User: The target is acylphosphatase from Hyphomicrobiales: MSVDLFAFHVRITGKVQGVSYRAWTRDEAVQLGLTGWVRNEGDGSVSALIVGTSKSTSAMLERLWDGPSGSKVRAVDPQAIILDRALDGFVIADTV

The starting nanobody, numbered sequentially along its chain, is: EVQLVESGGGLVQPGGSLRLSCAASGVDSSYYAPGWFRQAPGKGREFVATHSNVDGRVRTNYADSVKGRFTISRDNAGNSVYLQMNSLRAEDTAVYYCLFIRTGRISGGGDPLYWGQGTQVTVSS

Folding the sequences together gives this model.
Amino acid sequence: MSVDLFAFHVRITGKVQGVSYRAWTRDEAVQLGLTGWVRNEGDGSVSALIVGTSKSTSAMLERLWDGPSGSKVRAVDPQAIILDRALDGFVIADTV
Amino acid sequence: EVQLVESGGGLVQPGGSLRLSCAASGVDSSYYAPGWFRQAPGKGREFVATHSNVDGRVRTNYADSVKGRFTISRDNAGNSVYLQMNSLRAEDTAVYYCLFIRTGRISGGGDPLYWGQGTQVTVSS
């Protein structure tokens, strides 16, 4: 029985850089058993790739609205994508 | 109560076209990005299409298996979402589900995700 993997590329805007949002996101994703990454973007937004079950990805999409103390999320903009295979771990990636 | 109701499914021959609709009620759909997933018999639910327009930034994505054949759209008021399916193949046979994913803050809150109940599409000779 295969487990369905859902993958979302998410753009998060607001006061989300310089407020520990990436570290908070990684910790929440690990707690939910997700794989993927989170990074700052040059335009001030945060991007994340979250990969997991339907239940875990749905929960994460909800949590991304919260963020750590000092953050203020204005929008969470997910796009479903296709991954051929599961990723290893959840990491903070370098800004590109 | 929020409801997403799909319609437009049915039986169609290979090479045919269908247009699915998803009507939202009980929610301000302007705060949500629409998408479509499908579930073929004996398989898990798989991604078909998503579309968003957040702060003027339009993002649209399709599964490789439907790219060029399917188009997601919504009406100007945002209350209805469509999936135009052209050049249908037997492997497109599935129950099609619409979903809404919250992209903006709503006074009084709103759930982060809503799913429709599904509409059957059958592509067969």

Expert: Every structure and outcome here comes from computational prediction, with nothing measured in a lab.

User: How does editing the binder's aspartate 55 to asparagine alter the interaction?

Expert: The predicted interaction is diminished, so the starting design remains the parent sequence. Asp55 in CDR2 forms a salt bridge with target Arg74. The variant has no reliable pose, but losing that negative charge plausibly explains the decline.

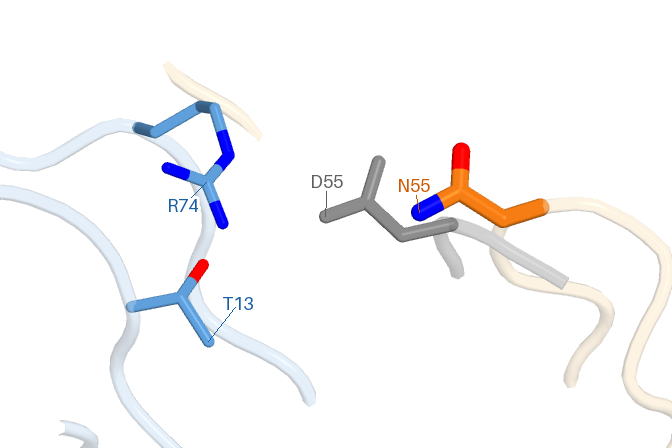
Aspartate 55 to asparagine, overlaid on the parent's pose, with the old side chain gray, the new one orange, and target Thr13 and Arg74 blue. These views use one predicted model apiece and draw its polar contacts as dashes; some don't hold up in repeat predictions, and the text doesn't count them.

User: Does threonine 103 to methionine give the target a stronger partner?

Expert: No, a weaker one is predicted. Thr103 in CDR3 only grazes target Trp65 and the stretch from Ala75 to Pro78. Methionine may be too long there, though its placement is uncertain.

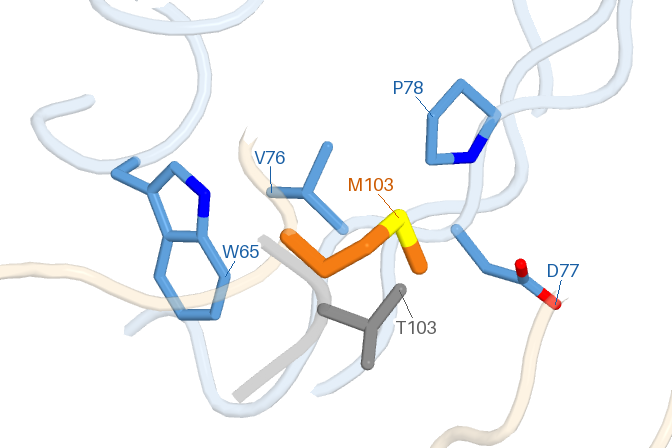
Threonine 103 to methionine, beside target Trp65, Val76 and Pro78.

User: True or false: with glycine 104 to tyrosine, binding falls below that of the parent sequence.

Expert: False; predicted binding is far better, and the edit is kept. Gly104 in CDR3 just brushes target Trp65, whereas tyrosine rests against target Ala75. Binder Thr103 gains a backbone-to-backbone hydrogen bond with target Val76, and binder Ile101 reaches target Phe8, although binder Phe37 leaves target Ala80. Replacing flexible glycine may settle the loop against the target's strand.

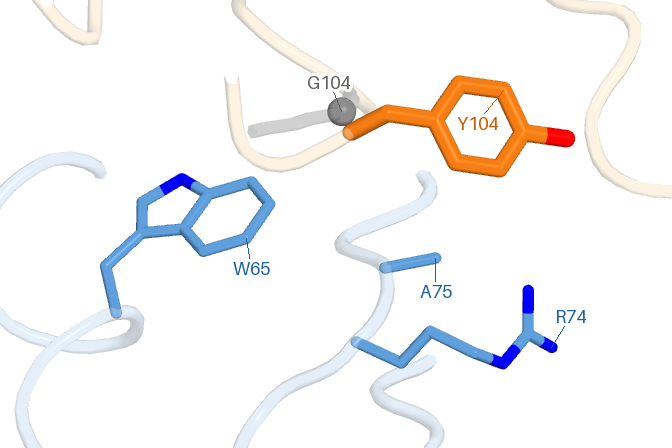
Glycine 104 to tyrosine, with target Trp65, Arg74 and Ala75.

User: Could arginine 57 to tyrosine, threonine 103 to tryptophan and arginine 105 to asparagine cost the binder some grip?

Expert: Yes, the predicted grip loosens sharply. In the parent sequence, Arg57 in CDR2 lies against target Arg11, Thr103 bonds to target Val76, and Arg105 in CDR3 engages target Trp65 and the Val73 backbone. Without a dependable pose, no single edit can be blamed.

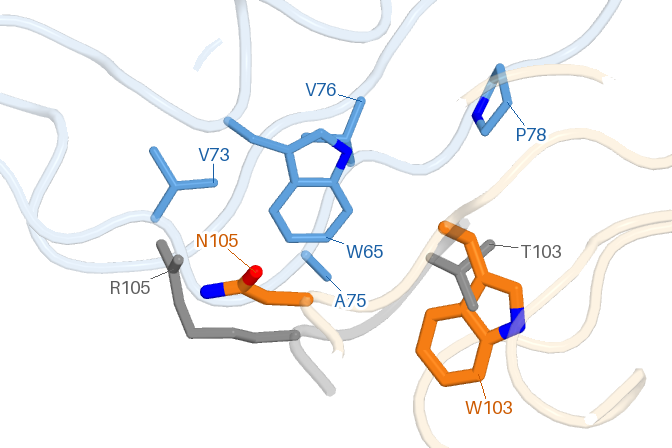
Threonine 103 to tryptophan and arginine 105 to asparagine, near target Trp65, Val73 and Val76.

User: Are aspartate 55 to serine, proline 112 to arginine and leucine 113 to phenylalanine likely to strengthen binding?

Expert: No, they are predicted to weaken it greatly. Serine removes the charge paired with target Arg74. In CDR3, Pro112 and Leu113 originally meet the target's helix at Ser58, Leu61 and Glu62. Larger residues might crowd it, but the new arrangement is unresolved.

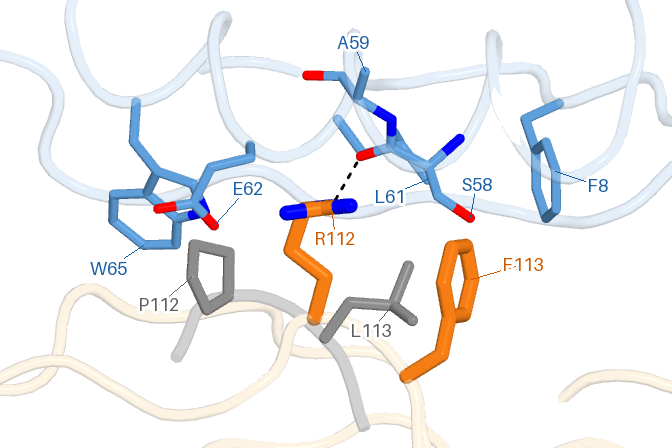
Proline 112 to arginine and leucine 113 to phenylalanine, near target Ser58, Leu61 and Glu62.

User: How do threonine 103 to lysine, arginine 105 to serine and proline 112 to phenylalanine alter the interaction?

Expert: The modelled interaction is greatly diminished. Lys103 keeps the backbone bond to target Val76, and Phe112 still meets target Glu62. However, Ser105 loses the bond to target Val73 and most contact with target Trp65, while binder Leu113 leaves target Ser58 and Leu61. These losses may outweigh a new bond from binder Arg59 to the backbone of target His9.

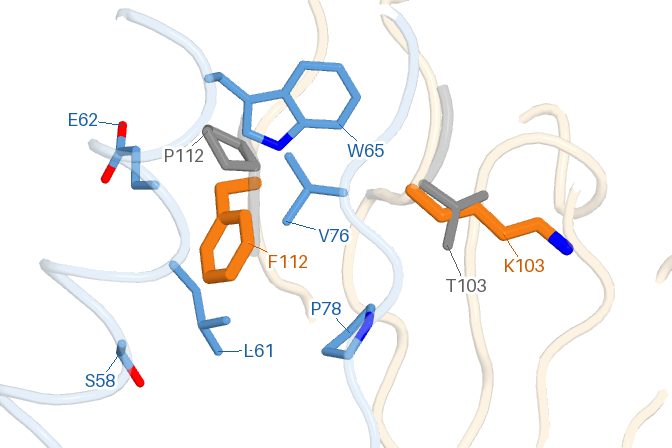
Threonine 103 to lysine and proline 112 to phenylalanine, with target Glu62, Trp65 and Val76.

User: Does arginine 59 to asparagine make a stronger partner?

Expert: No, a roughly equivalent one is predicted, so the parent sequence stands. This CDR2 residue keeps its packing and backbone bond with target Gln79, but loses its bonds to target His9 and Asp77, including a salt bridge. Those links apparently contribute little overall.

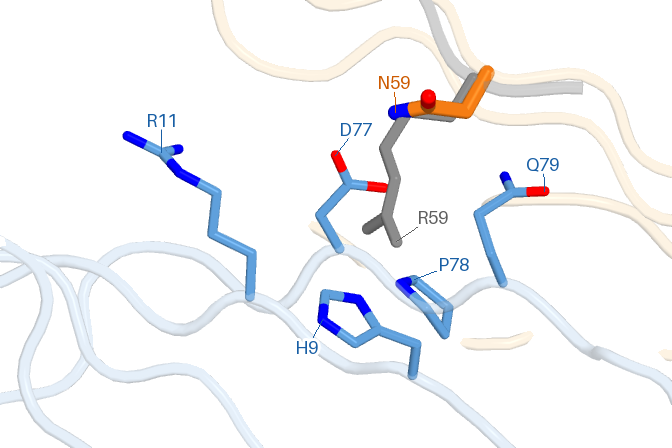
Arginine 59 to asparagine, facing target His9, Asp77 and Gln79.

User: True or false: aspartate 55 to histidine, arginine 57 to tryptophan and arginine 102 to leucine reduce binding.

Expert: True, predicted binding is far worse. The original residues contact target Arg74, Arg11 and Trp65, respectively. No trustworthy pose emerges, though losing the Asp55 salt bridge may again contribute.

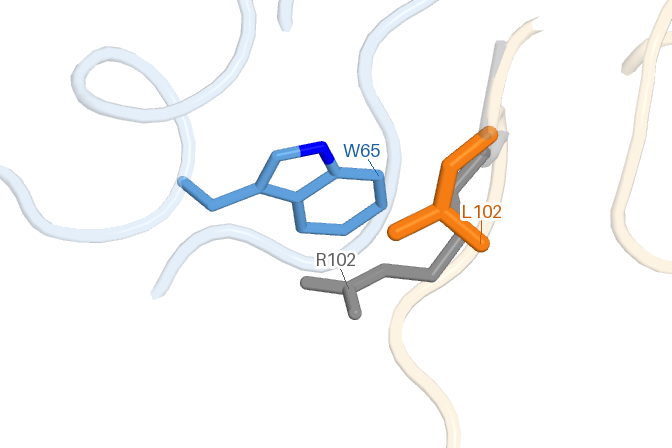
Arginine 102 to leucine, beside target Trp65.

User: Could serine 52 to lysine, arginine 59 to lysine and arginine 105 to tyrosine loosen the grip?

Expert: Yes, the computed grip is much looser. Ser52 in CDR2 hydrogen-bonds to target Asp77 and Gln79, which binder Arg59 also engages, while binder Arg105 lies on target Trp65. Lysine may not fit serine's small space, but the pose is uncertain and the edits cannot be separated.

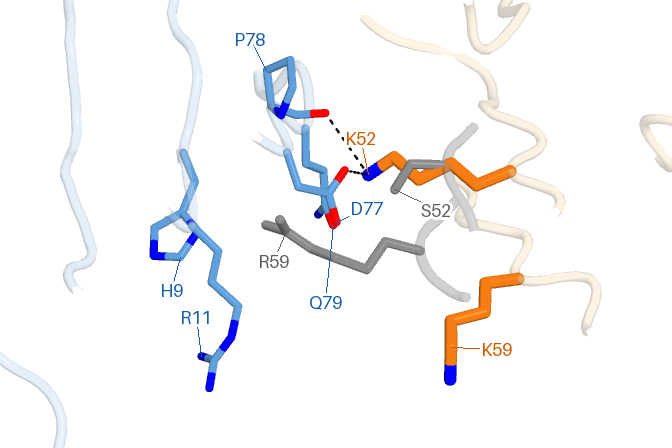
Serine 52 to lysine and arginine 59 to lysine, near target Asp77 and Gln79.

User: Are arginine 102 to proline, serine 107 to proline and proline 112 to glycine likely to strengthen binding?

Expert: Yes, stronger binding is predicted, and all three CDR3 edits carry forward. Position 102 still touches target Trp65, and 107 still has no stable contact. Gly112 largely releases target Glu62, while binder Leu113 gains packing and a backbone hydrogen bond there. Redistributing rigid prolines may reshape the loop favorably.

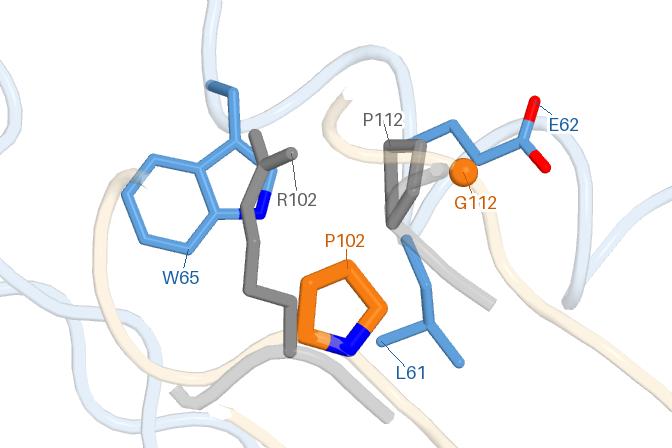
Arginine 102 to proline and proline 112 to glycine, with target Glu62 and Trp65.

User: How does arginine 57 to glutamine alter the interaction?

Expert: It leaves the predicted interaction essentially unaltered and is not kept. Glutamine removes a positive charge near target Arg11 and only skims that residue, suggesting the repulsion costs little.

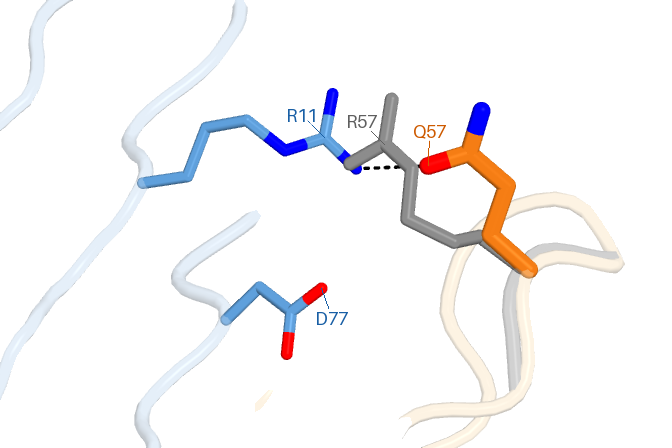
Arginine 57 to glutamine, near target Arg11 and Asp77.

User: Does isoleucine 101 to tyrosine give the target a stronger partner?

Expert: No, a far weaker one is predicted. Ile101 in CDR3 nestles among target Phe8, Leu61 and Pro78, and tyrosine retains only the last. Binder Pro102 also loses target Trp65, and binder Arg105 its bond to target Val73. This hydrophobic patch seems poorly suited to a larger ring with a polar tip.

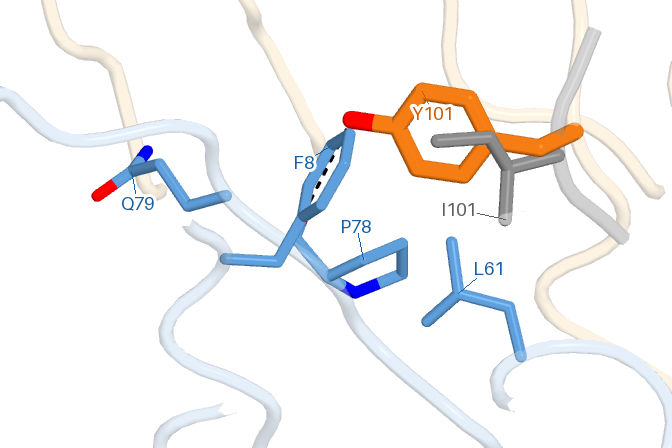
Isoleucine 101 to tyrosine, with target Phe8, Leu61 and Pro78.

User: True or false: valine 54 to phenylalanine, proline 102 to arginine and aspartate 111 to serine reduce binding.

Expert: True, modelled binding is much poorer. Val54 in CDR2 touches target Asp77, and phenylalanine adds target Thr13 and Ala75. Position 102 stays on target Trp65, while 111 in CDR3 trades that tryptophan for a hydrogen bond to target Glu62. These contacts do not explain the drop.

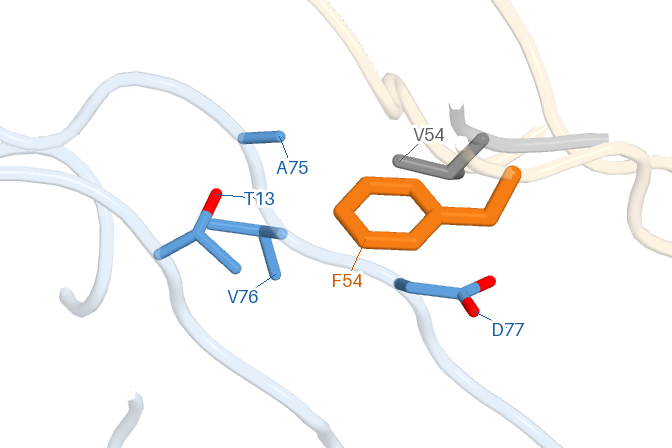
Valine 54 to phenylalanine, with target Thr13, Ala75 and Asp77.

User: Could arginine 57 to isoleucine, aspartate 111 to phenylalanine and glycine 112 to serine cost some grip?

Expert: No, the predicted grip tightens, making this variant the parent sequence. Ile57 removes a like charge near target Arg11 and makes no lasting contact, while Ser112, like glycine, hardly reaches target Glu62. Phe111 replaces a carboxylate against target Trp65 with an aromatic ring, plausibly a better match, although its contribution is not isolated.

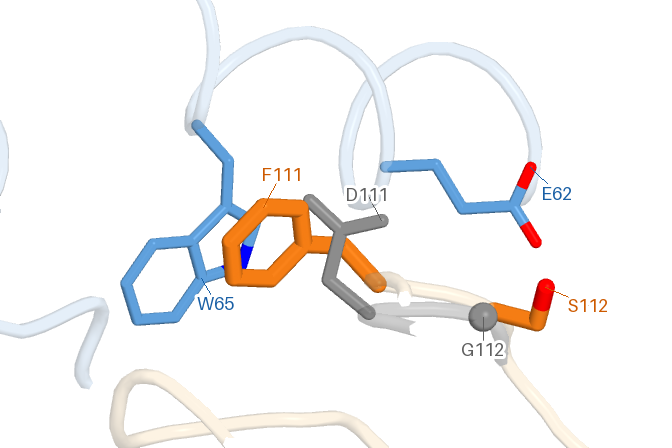
Aspartate 111 to phenylalanine and glycine 112 to serine, beside target Glu62 and Trp65.

User: Are valine 54 to phenylalanine, phenylalanine 111 to serine and leucine 113 to tyrosine likely to strengthen binding?

Expert: No, they are expected to weaken it severely. In the parent sequence, Val54 meets target Asp77, Phe111 meets target Trp65, and Leu113 fits against target Ser58, Leu61 and Glu62. Any of these could be disturbed, but the variant cannot be placed reliably.

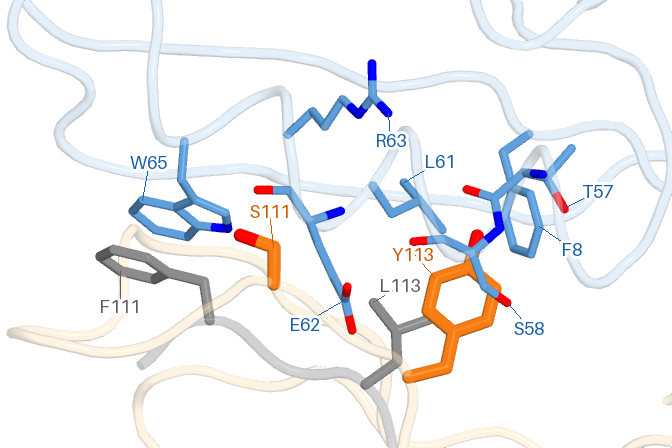
Leucine 113 to tyrosine and phenylalanine 111 to serine, overlaid on the parent's pose near target Leu61, Glu62 and Trp65.

User: How does valine 54 to phenylalanine alone alter the interaction?

Expert: The predicted interaction is greatly diminished. With no credible pose, crowding around valine's partner, target Asp77, is only an inference. This edit may also account for much of the decline in both earlier variants containing it.

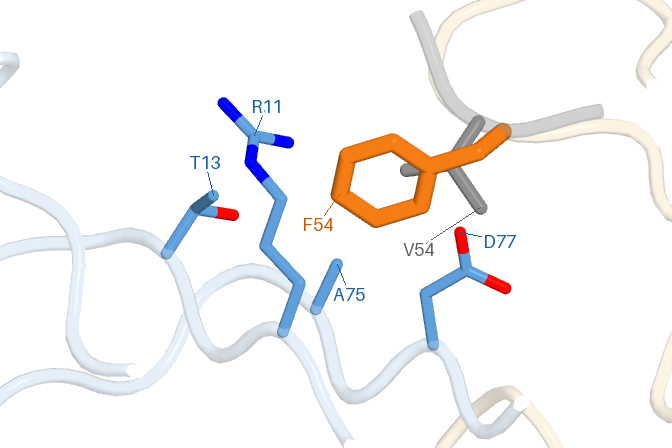
Valine 54 to phenylalanine, near target Arg11, Thr13, Ala75 and Asp77.

User: Do arginine 59 to asparagine, proline 102 to methionine and threonine 103 to isoleucine make a stronger partner?

Expert: No, a weaker one is predicted. Asn59 lacks arginine's salt bridge to target Asp77 and backbone bond to target Gln79, while Ile103 keeps only the backbone bond with target Val76. Met102 presses on target Trp65, which proline only grazes, and binder Phe111 loses that contact, perhaps through competition.

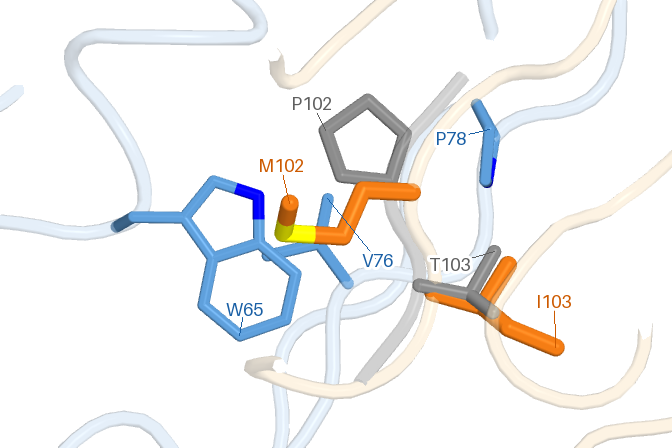
Threonine 103 to isoleucine and proline 102 to methionine, with target Trp65, Val76 and Pro78.

User: Which design is best overall, and what does this target want?

Expert: The best carries Ile57, Pro102, Tyr104, Pro107, Phe111 and Ser112. It has a confidently modelled interface and is predicted to bind far better than the start: EVQLVESGGGLVQPGGSLRLSCAASGVDSSYYAPGWFRQAPGKGREFVATHSNVDGIVRTNYADSVKGRFTISRDNAGNSVYLQMNSLRAEDTAVYYCLFIPTYRIPGGGFSLYWGQGTQVTVSS

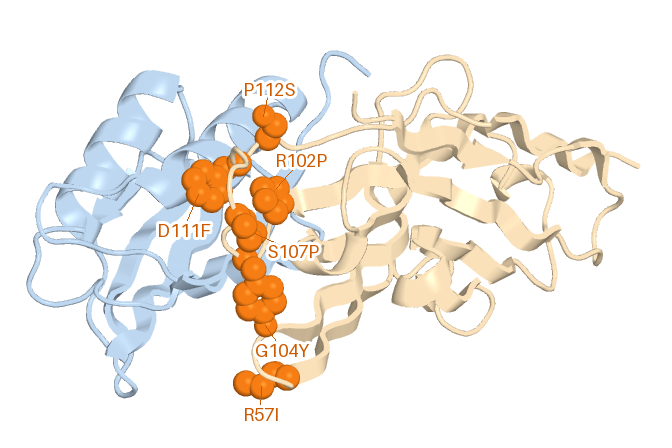
The final complex, with the target pale blue, the binder pale orange and side chains differing from the start as orange spheres.

The predictions favor a binder that covers both the target's strand from Arg74 to Ala80 and its helix from Ser58 to Trp65. Along the strand, they favor a negative charge at binder position 55, compact Val54, small polar Ser52 and Thr103, and aromatic Tyr104. Toward the helix, they favor the binder's aliphatic Ile101 and Leu113, with Arg105 and Phe111 against target Trp65. The evidence for positions 52, 105, 111 and 113 comes only from contacts and combined edits, as does support for the CDR3 prolines. Framework Phe37, Arg45, Phe47 and Trp115 cover target Phe6, Phe8 and Ala80 to Ile82, though no variant tests them.

Binder positions 57 and 59 tolerate losing their positive charge. The predictions argue against neutralizing Asp55, putting large rings at 54 or 101, or enlarging Thr103.